Target, a DUF721 domain-containing protein from Balneolaceae: MRFDTPKSLSSVLEEFIEKFPQKRKLKQGMILSAFAEVVGERMASEVEDLHFEGTKLAIKVKHPSWRAEIHANRFSIAKRLNSKVKGDVVSDIIVRS

Starting nanobody binder, numbered sequentially along the chain: EVQLQESGGGLVQAGGSLRLSCAASGSIGSLSLMGWYRQAPGKQREVVAVILNEEMIRYVDSVKGRFTISRDNAKNTVYLQMNSLKPEDTAVYYCNVYDLLSRSTAEWGKGTLVTVSS

A model of the two together, with the target as the first chain:
């Protein structure tokens, strides 16, 4: 693959990533790492645990008001996370106590 | 800001071997794709090999079976073992780092010249 004109290095590497056999696991890891950026530090500081159960992102939050807020915004949060990794990786968000 | 220092190039006869090293200074994460690239005179730069981890490695077809990419995350260093070198491998070799979250690359370094004589 050649680049500089008209393709950038980023563009060439994004094509390589889409062909990795484990790209779903990679993108799930990217979502976990990017979570705080997407939801903001205030909400992220209330999260006790964050992990995938299949295609669903499980979020453990002790404080009931933060659980309610995350649940109310779960589709928006999922959409923003998926946009960050350019994929349909998060199918749903499950909020747990 | 990530800065890159390539080394290990030189003059070698066809069939020979070289090992390239590239140290990245600054902060790089485990979600950074490291790679080797080369540019022959008058040609566009091309991908040679990329590595995220031991399970996520890709090579351009022309180097498969001859070149091996590896990385040492403790040293922020990527390596390219080049065996069975051919004159068509003659190029300036560069490394770079692609941050998967920010979708950004480092500025190119000076590279290291590999010359393979027939």
């Amino acid at each position: 693959m050649r680049f500089d004109t008209p393709k950038s290095l980023s563009s060439v590497l994004e094509e390589f990533i889409e062909k990795f056999p484990q790209k779903r696991k990679l993108k799930q890891g990217m979502i976990l790492s990017a979570f705080a950026e997407v939801v903001g530090e205030r909400m992220a500081s209330e999260v006790e645990d964050l992990h995938f159960e299949g295609t669903k992102l499980a979020i453990k939050v002790k404080h009931p008001s933060w659980r309610a807020e995350i649940h109310a915004n779960r589709f928006s949060i999922a959409k923003r996370l998926n946009s960050k990794v350019k994929g349909d990786v998060v199918s749903d968000i499950i909020v747990r106590s | 800001e990530v800065q890159l220092q390539e080394s290990g190039g030189g003059l070698v006869q066809a069939g020979g071997s070289l090992r390239l090293s590239c140290a990245a200074s600054g902060s790089i994460g485990s979600l950074s794709l490291m790679g080797w690239y080369r540019q022959a005179p008058g040609k566009q730069r091309e991908v040679v090999a990329v590595i995220l981890n031991e399970e996520m490695i890709r090579y351009v077809d022309s180097v498969k079976g001859r070149f091996t990419i590896s990385r040492d995350n403790a040293k922020n260093t990527v390596y390219l073992q080049m065996n069975s070198l051919k004159p068509e491998d003659t190029a300036v070799y560069y490394c770079n780092v692609y941050d998967l979250l920010s979708r950004s690359t480092a500025e190119w370094g000076k590279g290291t010249l590999v010359t393979v004589s027939s």

All structures and binding effects described here are computed, not measured.

## Candidate 1: R58G/L101D

Comparing R58G/L101D with the starting design, predicted binding strongly favors the start, which remains the working design. The binder's Arg58, in CDR2, lies against the target's Phe16, Lys19 and Phe20, while Leu101, in CDR3, covers the target's Met30 and Ala34. Glycine removes one side chain, and aspartate brings charge to a nonpolar patch. Either could hurt, but the candidate has no reliable pose to inspect.

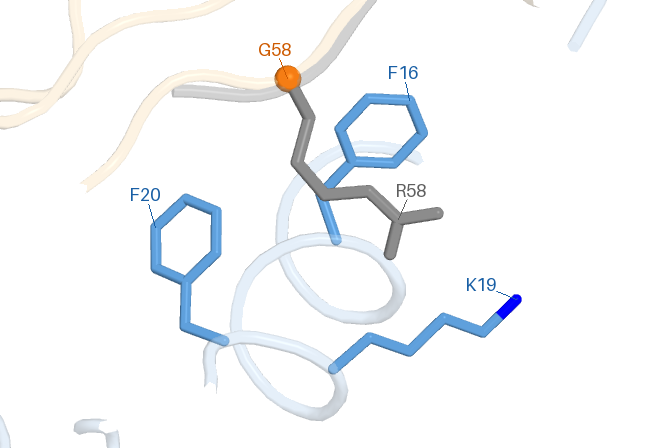
R58G near the target's Phe16, Lys19 and Phe20, overlaid on the earlier design's pose, with the old side chain gray, the new one orange and target residues blue. Only one of the repeated predictions is pictured each time, with dashes for its possible hydrogen bonds; the text counts only contacts that most of the models share.

## Candidate 2: L100F

The binder bearing L100F is predicted to hold the target less well than the working design, and the edit is dropped. Leu100, in CDR3, nestles among the target's Ile17, Leu26 and Met30. Phenylalanine is also hydrophobic, but its rigid ring may fit poorly there. Without a dependable pose, that remains a guess.

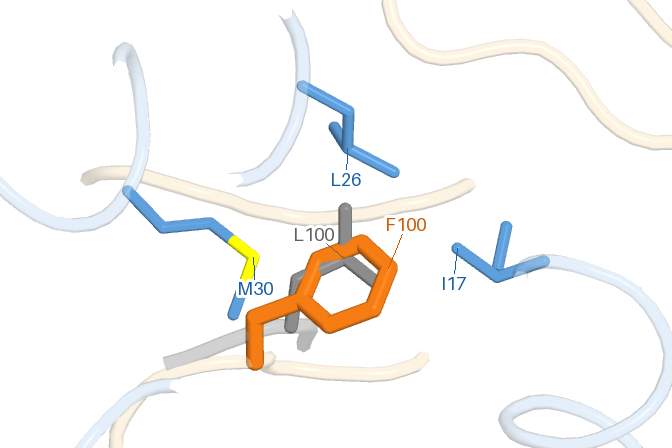
L100F beside the target's Ile17, Leu26 and Met30.

## Candidate 3: R58K/T105L

The thing to know about R58K/T105L is that it strengthens the predicted interaction. Lys58 keeps arginine's contacts and adds a hydrogen bond to the backbone of the target's Lys19. In CDR3, Leu105 meets the target's Leu9 as threonine did, but offers a wholly nonpolar surface. Either edit could outweigh the contacts lost elsewhere, including the backbone bond from the binder's Arg45 to the target's Phe3. Both enter the working design.

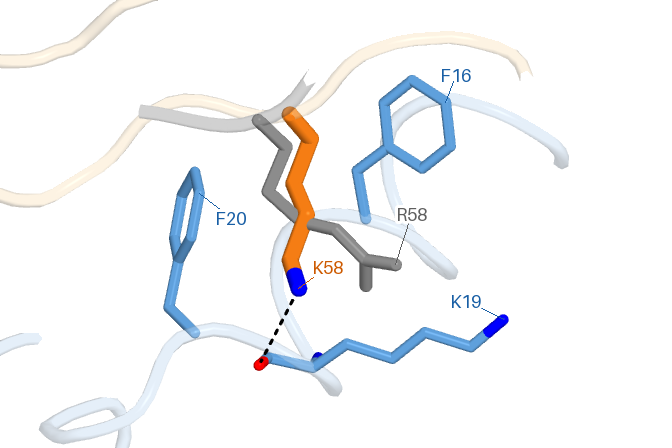
R58K beside the target's Phe16, Lys19 and Phe20.

## Candidate 4: E55K/Y98S

E55K/Y98S is a large predicted loss for binding and is discarded. Glu55, in CDR2, only grazes the target's Pro21, whereas Tyr98, in CDR3, rests on the target's Leu13 and Glu14 and hydrogen-bonds to the latter. Serine lacks that reach, making it the likelier cause, although no trustworthy pose emerges and the charge reversal may contribute.

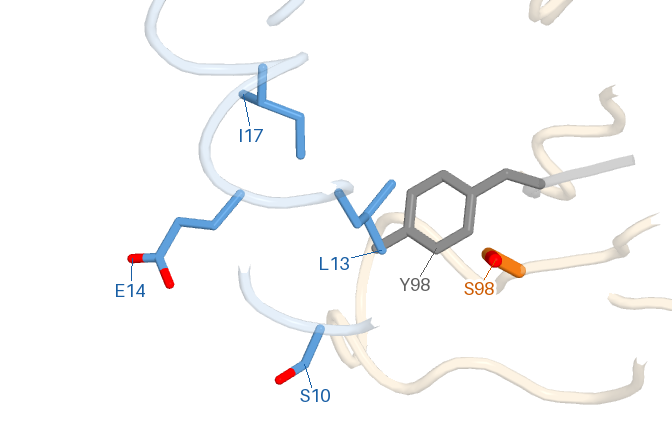
Y98S beside the target's Ser10, Leu13, Glu14 and Ile17.

## Candidate 5: M56S/K58W

Between M56S/K58W and the working design, the computed advantage goes to the working design, which stays. Shortening the binder's Met56 in CDR2 preserves contact with the target's Phe20 but gives up Gln22. Trp58, despite its size, touches only the target's Phe16, losing Phe20 and the hydrogen bond to Lys19. Both positions cover less of the target, so they may share the cost.

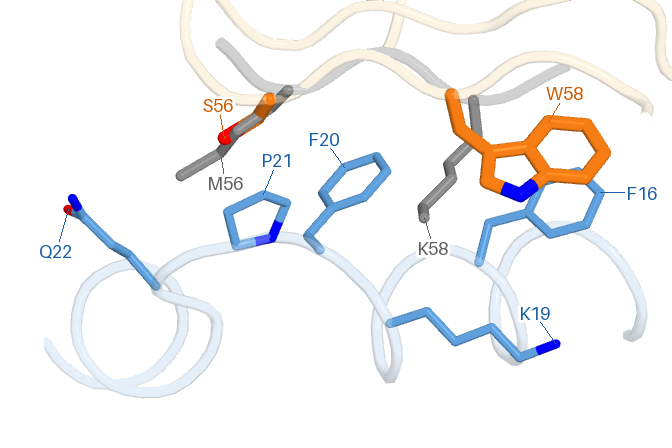
M56S/K58W beside the target's Phe16, Lys19, Phe20 and Gln22.

## Candidate 6: L100Y

With L100Y, the binder is expected to stick far less well than the working design, so leucine stays. Tyr100 keeps the target's Ile17 and Met30 but exchanges hydrophobic Leu26 for charged Glu14. Together with the phenylalanine result, this suggests that the site suits a compact aliphatic side chain better than a ring.

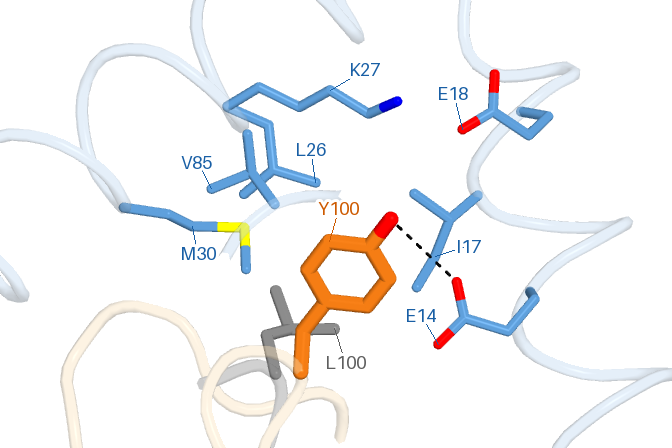
L100Y among the target's Glu14, Ile17, Leu26 and Met30.

## Candidate 7: L33I/R103Y

The main point about L33I/R103Y is that it improves predicted binding. In CDR1, Ile33 trades the target's Phe20 for Leu13 and Phe16 while keeping Ile17, settling against the hydrophobic face of a helix. In CDR3, Tyr103 retains arginine's hydrogen bond to the backbone of the target's Lys84 and lies along Lys84 and Lys86. It also removes a positive charge next to Lys86. Better packing and less repulsion are both plausible causes, and both edits are carried forward.

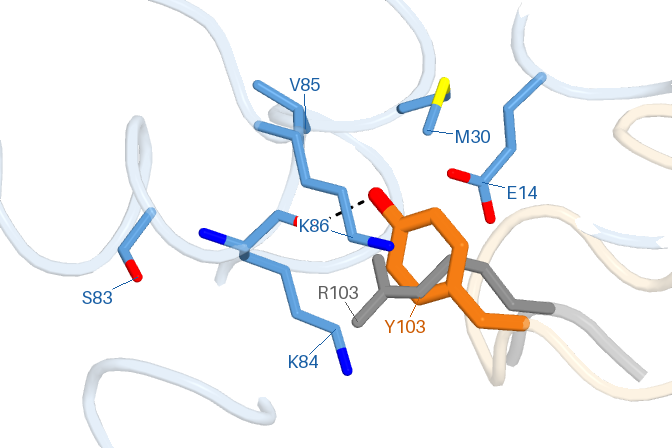
R103Y beside the target's Glu14, Lys84 and Lys86.

## Candidate 8: Y98W/Y103D

Y98W/Y103D is a heavy loss for modelled binding and is set aside. Tryptophan lacks the hydroxyl that Tyr98 offers the target's Glu14, and it needs more room. Asp103 might seem suited to the target's Lys84 and Lys86, but it gives up the ring that lay along them. The pose is too uncertain to tell which change matters.

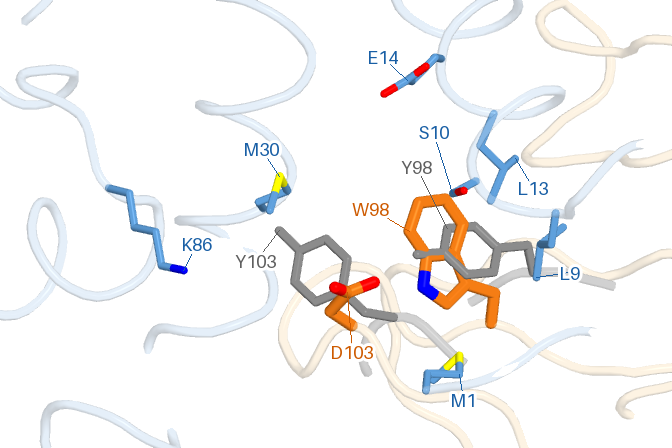
Y98W/Y103D near the target's Ser10, Leu13, Glu14 and Lys86.

## Candidate 9: L31Y

Set against the working design, L31Y has the advantage in predicted binding. Leu31, in CDR1, touches only the target's Met30. Tyr31 spreads across the target's Leu26, Gly29, Met30 and Ser33 and hydrogen-bonds to the Gly29 backbone. Glycine leaves an open spot on a helix, which probably lets the ring lie close. The binder's Leu100 meanwhile exchanges the target's Leu26 for Ile17. Tyr31 joins the working design.

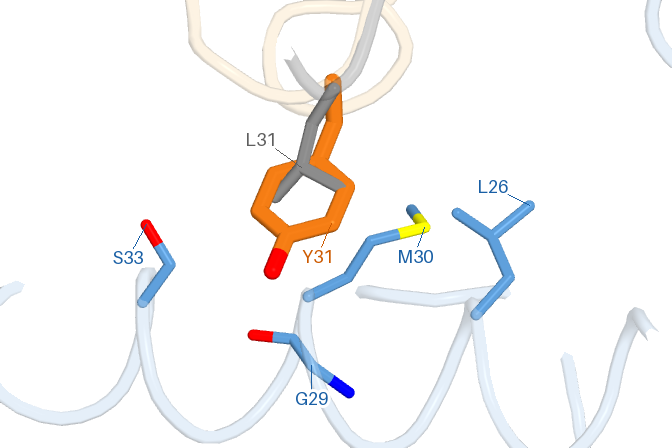
L31Y beside the target's Leu26, Gly29, Met30 and Ser33.

## Candidate 10: I57L/L101Y

The binder carrying I57L/L101Y is predicted to grip more weakly than the working design, and neither edit is kept. Position 57, in CDR2, hardly reaches the target with either side chain. Tyr101 adds contact with the target's Ala34 and Lys84 and bonds to the Met30 backbone, but leucine's backbone bond to Lys84 disappears. The framework residues Arg45 and Val47 also lose contacts with the target's N-terminus, so the local gains may come at the expense of the overall fit.

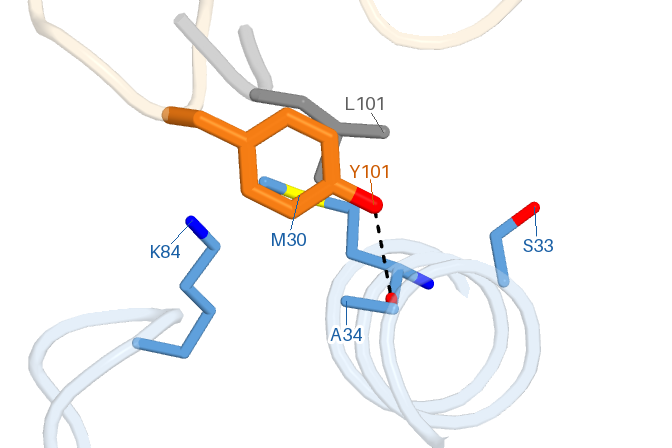
L101Y beside the target's Met30, Ala34 and Lys84.

## Candidate 11: Y31L/L52Y

What matters about Y31L/L52Y is that it greatly weakens the computed interaction, so it is dropped. Restoring Leu31 shrinks that position's footprint to the target's Met30 alone, undoing the gain of candidate 9. In CDR2, Tyr52 touches the target's Leu26 just as leucine did, adding bulk without a new partner. The reversal probably explains at least part of the decline.

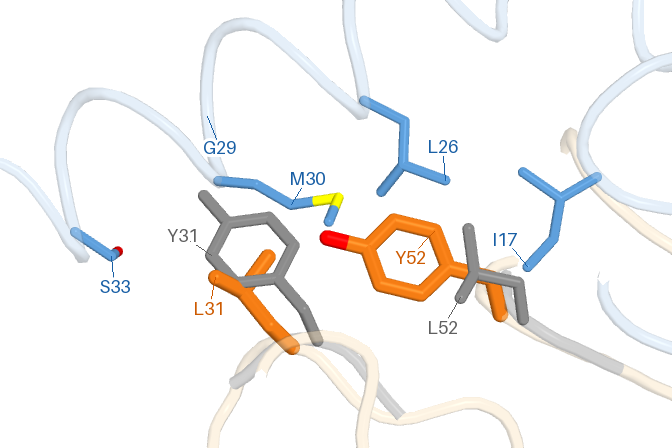
Y31L/L52Y beside the target's Leu26, Gly29, Met30 and Ser33.

## Candidate 12: L52I/L105Y

L52I/L105Y is a predicted loss for binding, and the working design stands. Ile52 still meets the target's Leu26. Tyr105 keeps the target's Leu9, bonds to its backbone and reaches Leu13. Elsewhere, however, the binder's Ile33, Arg45 and Lys58 lose the target's Phe16, Phe3 and Met1, respectively. The contacts at the edited positions do not explain the result, which may reflect these wider changes.

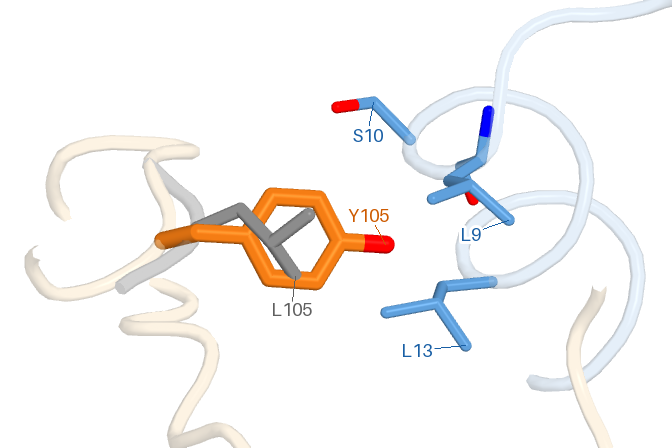
L105Y beside the target's Leu9, Ser10 and Leu13.

## Candidate 13: I33G

For I33G versus the working design, predicted binding heavily favors the working design, and isoleucine stays. Ile33 fills the space against the target's Leu13, Phe16 and Ile17, whereas glycine only brushes Leu9 and Leu13. The pose shifts, and the binder's Val47 loses its backbone bond to the target's Met1. This single edit suggests that hydrophobic bulk at position 33 helps seat the whole nanobody.

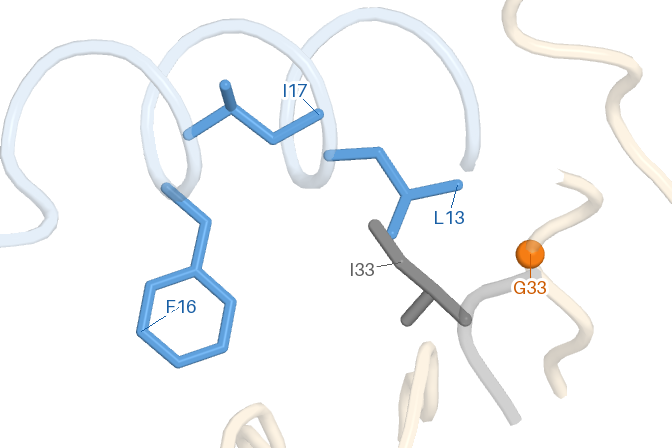
I33G beside the target's Leu13, Phe16 and Ile17.

## Candidate 14: Y31D/L105Y

A binder with Y31D/L105Y is expected to attach far more weakly than the working design, and it is not pursued. No reliable pose is available, but aspartate would replace a broad ring with a small charged group beside the target's Leu26 and Met30. Tyr105 accompanied a milder loss in candidate 12, which points to Asp31 without isolating it.

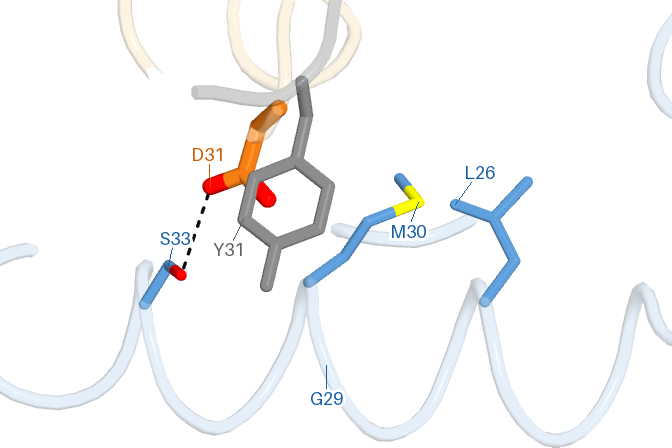
Y31D beside the target's Leu26, Gly29, Met30 and Ser33.

## Candidate 15: L101H

The thing to note about L101H is that it sharply weakens the predicted interaction, so leucine is retained. His101 still touches the target's Met30 and gains a hydrogen bond to Ser33, but the backbone bond to Lys84 goes. The binder's Tyr37 and Arg45 also lose the target's Phe3. As with tyrosine here, a polar ring may seat the loop less well, despite its new bond.

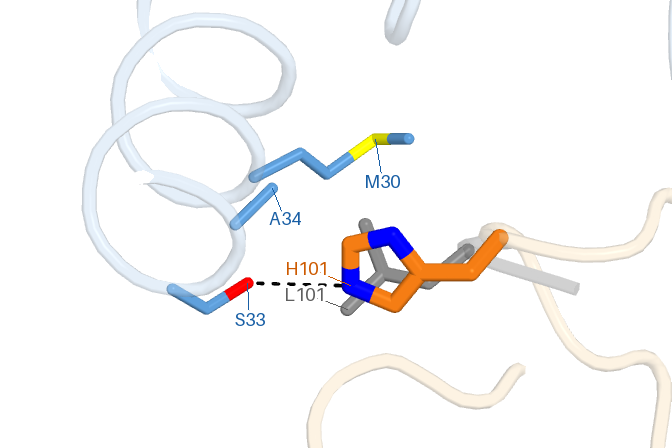
L101H beside the target's Met30, Ser33 and Ala34.

## Candidate 16: Y31M/K58Y

Y31M/K58Y is a large loss for computed binding and is left behind. The binder's Met31 reaches the target's Gly29 and Met30 but misses Leu26, Ser33 and the hydrogen bond. Tyr58 removes a positive charge near the target's Lys19, yet keeps only Phe16 and loses Met1. Reduced coverage at both positions is a plausible cause.

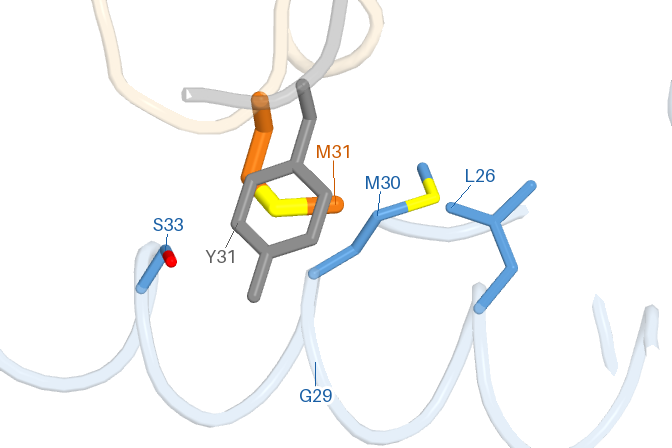
Y31M beside the target's Leu26, Gly29, Met30 and Ser33.

## Candidate 17: L100Y

When L100Y is compared with the present working design, the predicted advantage again lies firmly with leucine, which is kept. Tyr100 holds the target's Ile17 and Met30, adds Glu14 and this time bonds to the Val85 backbone. These extra contacts do not explain the loss, but it agrees with both earlier aromatic edits at this position.

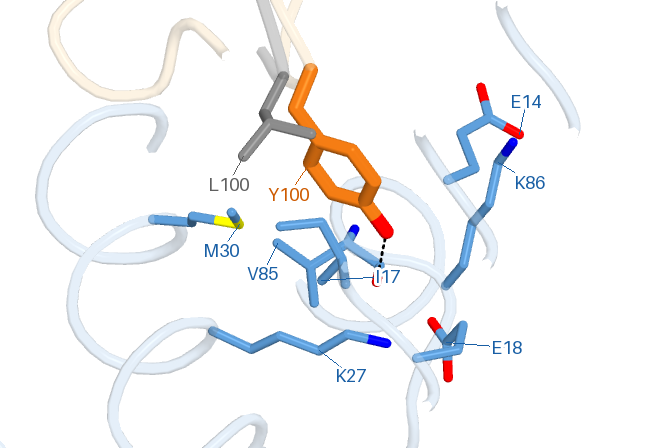
L100Y among the target's Glu14, Ile17, Met30 and Val85.

## Candidate 18: Y31F

The binder bearing Y31F is predicted to stick about as well as the working design, which keeps Tyr31. Phe31 covers the same target residues, Leu26, Gly29, Met30 and Ser33, without the hydrogen bond to Gly29. The tie suggests that the ring supplies most of the benefit and the hydroxyl adds little.

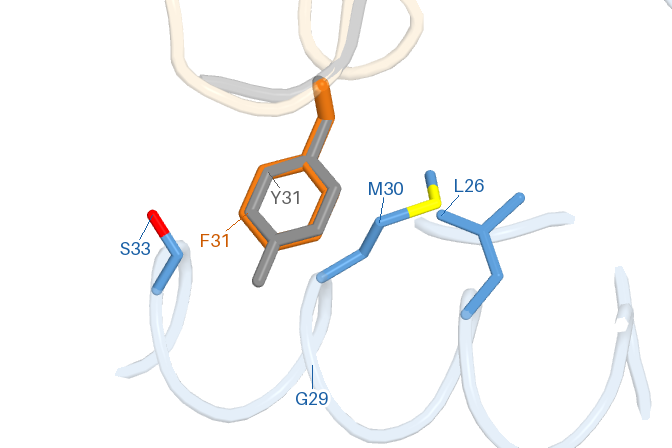
Y31F beside the target's Leu26, Gly29, Met30 and Ser33.

## Candidate 19: Y98T/L101Y

The point to take from Y98T/L101Y is that it greatly weakens modelled binding, and it is dropped. Thr98 touches only the target's Leu13, losing Ser10 and the hydrogen bond to Glu14. Tyr101 makes the same contacts as in candidate 10, where the loss was smaller. That implicates Thr98, although the edit is not tested alone.

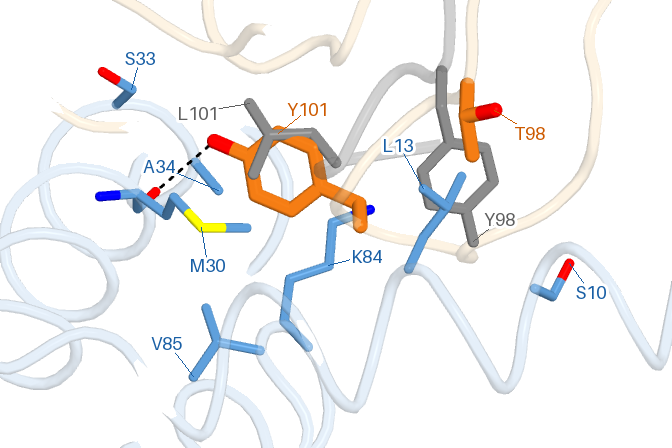
Y98T/L101Y near the target's Ser10, Leu13, Met30, Ala34 and Lys84.

## The resulting design

The best design is candidate 9, which carries L31Y/L33I/R58K/R103Y/T105L. It is predicted to bind far better than the start, and its interface is modelled with confidence.

Final sequence: EVQLQESGGGLVQAGGSLRLSCAASGSIGSYSIMGWYRQAPGKQREVVAVILNEEMIKYVDSVKGRFTISRDNAKNTVYLQMNSLKPEDTAVYYCNVYDLLSYSLAEWGKGTLVTVSS

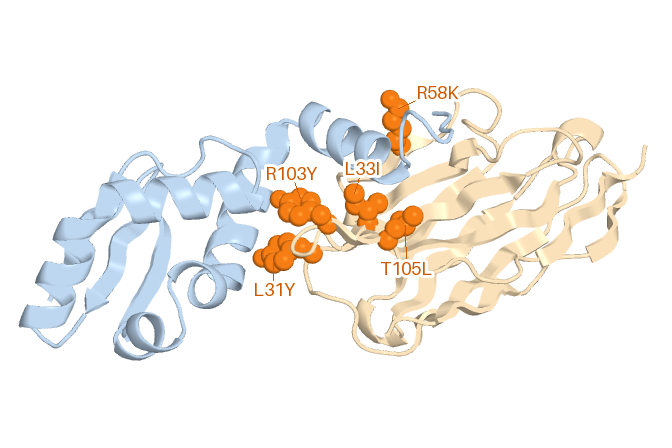
The final complex, with the target pale blue, the binder pale orange and the side chains that differ from the start shown as orange spheres.

## What this target wants

The predictions favor close, largely hydrophobic packing against the target's helices. Single edits give the clearest guidance: an aromatic ring at binder position 31 over the target's Gly29 and Met30, hydrophobic bulk such as isoleucine at 33 against Leu13, Phe16 and Ile17, and leucines at 100 and 101 around Met30.

Paired edits give more tentative support to the binder's Tyr98 at the target's Glu14, Tyr103 along Lys84 and Lys86, Leu105 on Leu9, and the long, flexible Met56 and Lys58 near Phe20 and Phe16. The framework residues Tyr37, Arg45, Val47 and Trp108, never edited, hold the target's N-terminal stretch through Met1, Phe3 and Leu9.

The predictions disfavor rings at binder positions 100 and 101 and glycine at 33. Less certainly, they disfavor rings at 58, small side chains at 98, and aspartate at 31, 101 or 103. An extra hydrogen bond is not enough by itself, since several candidates gain one and still lose predicted affinity.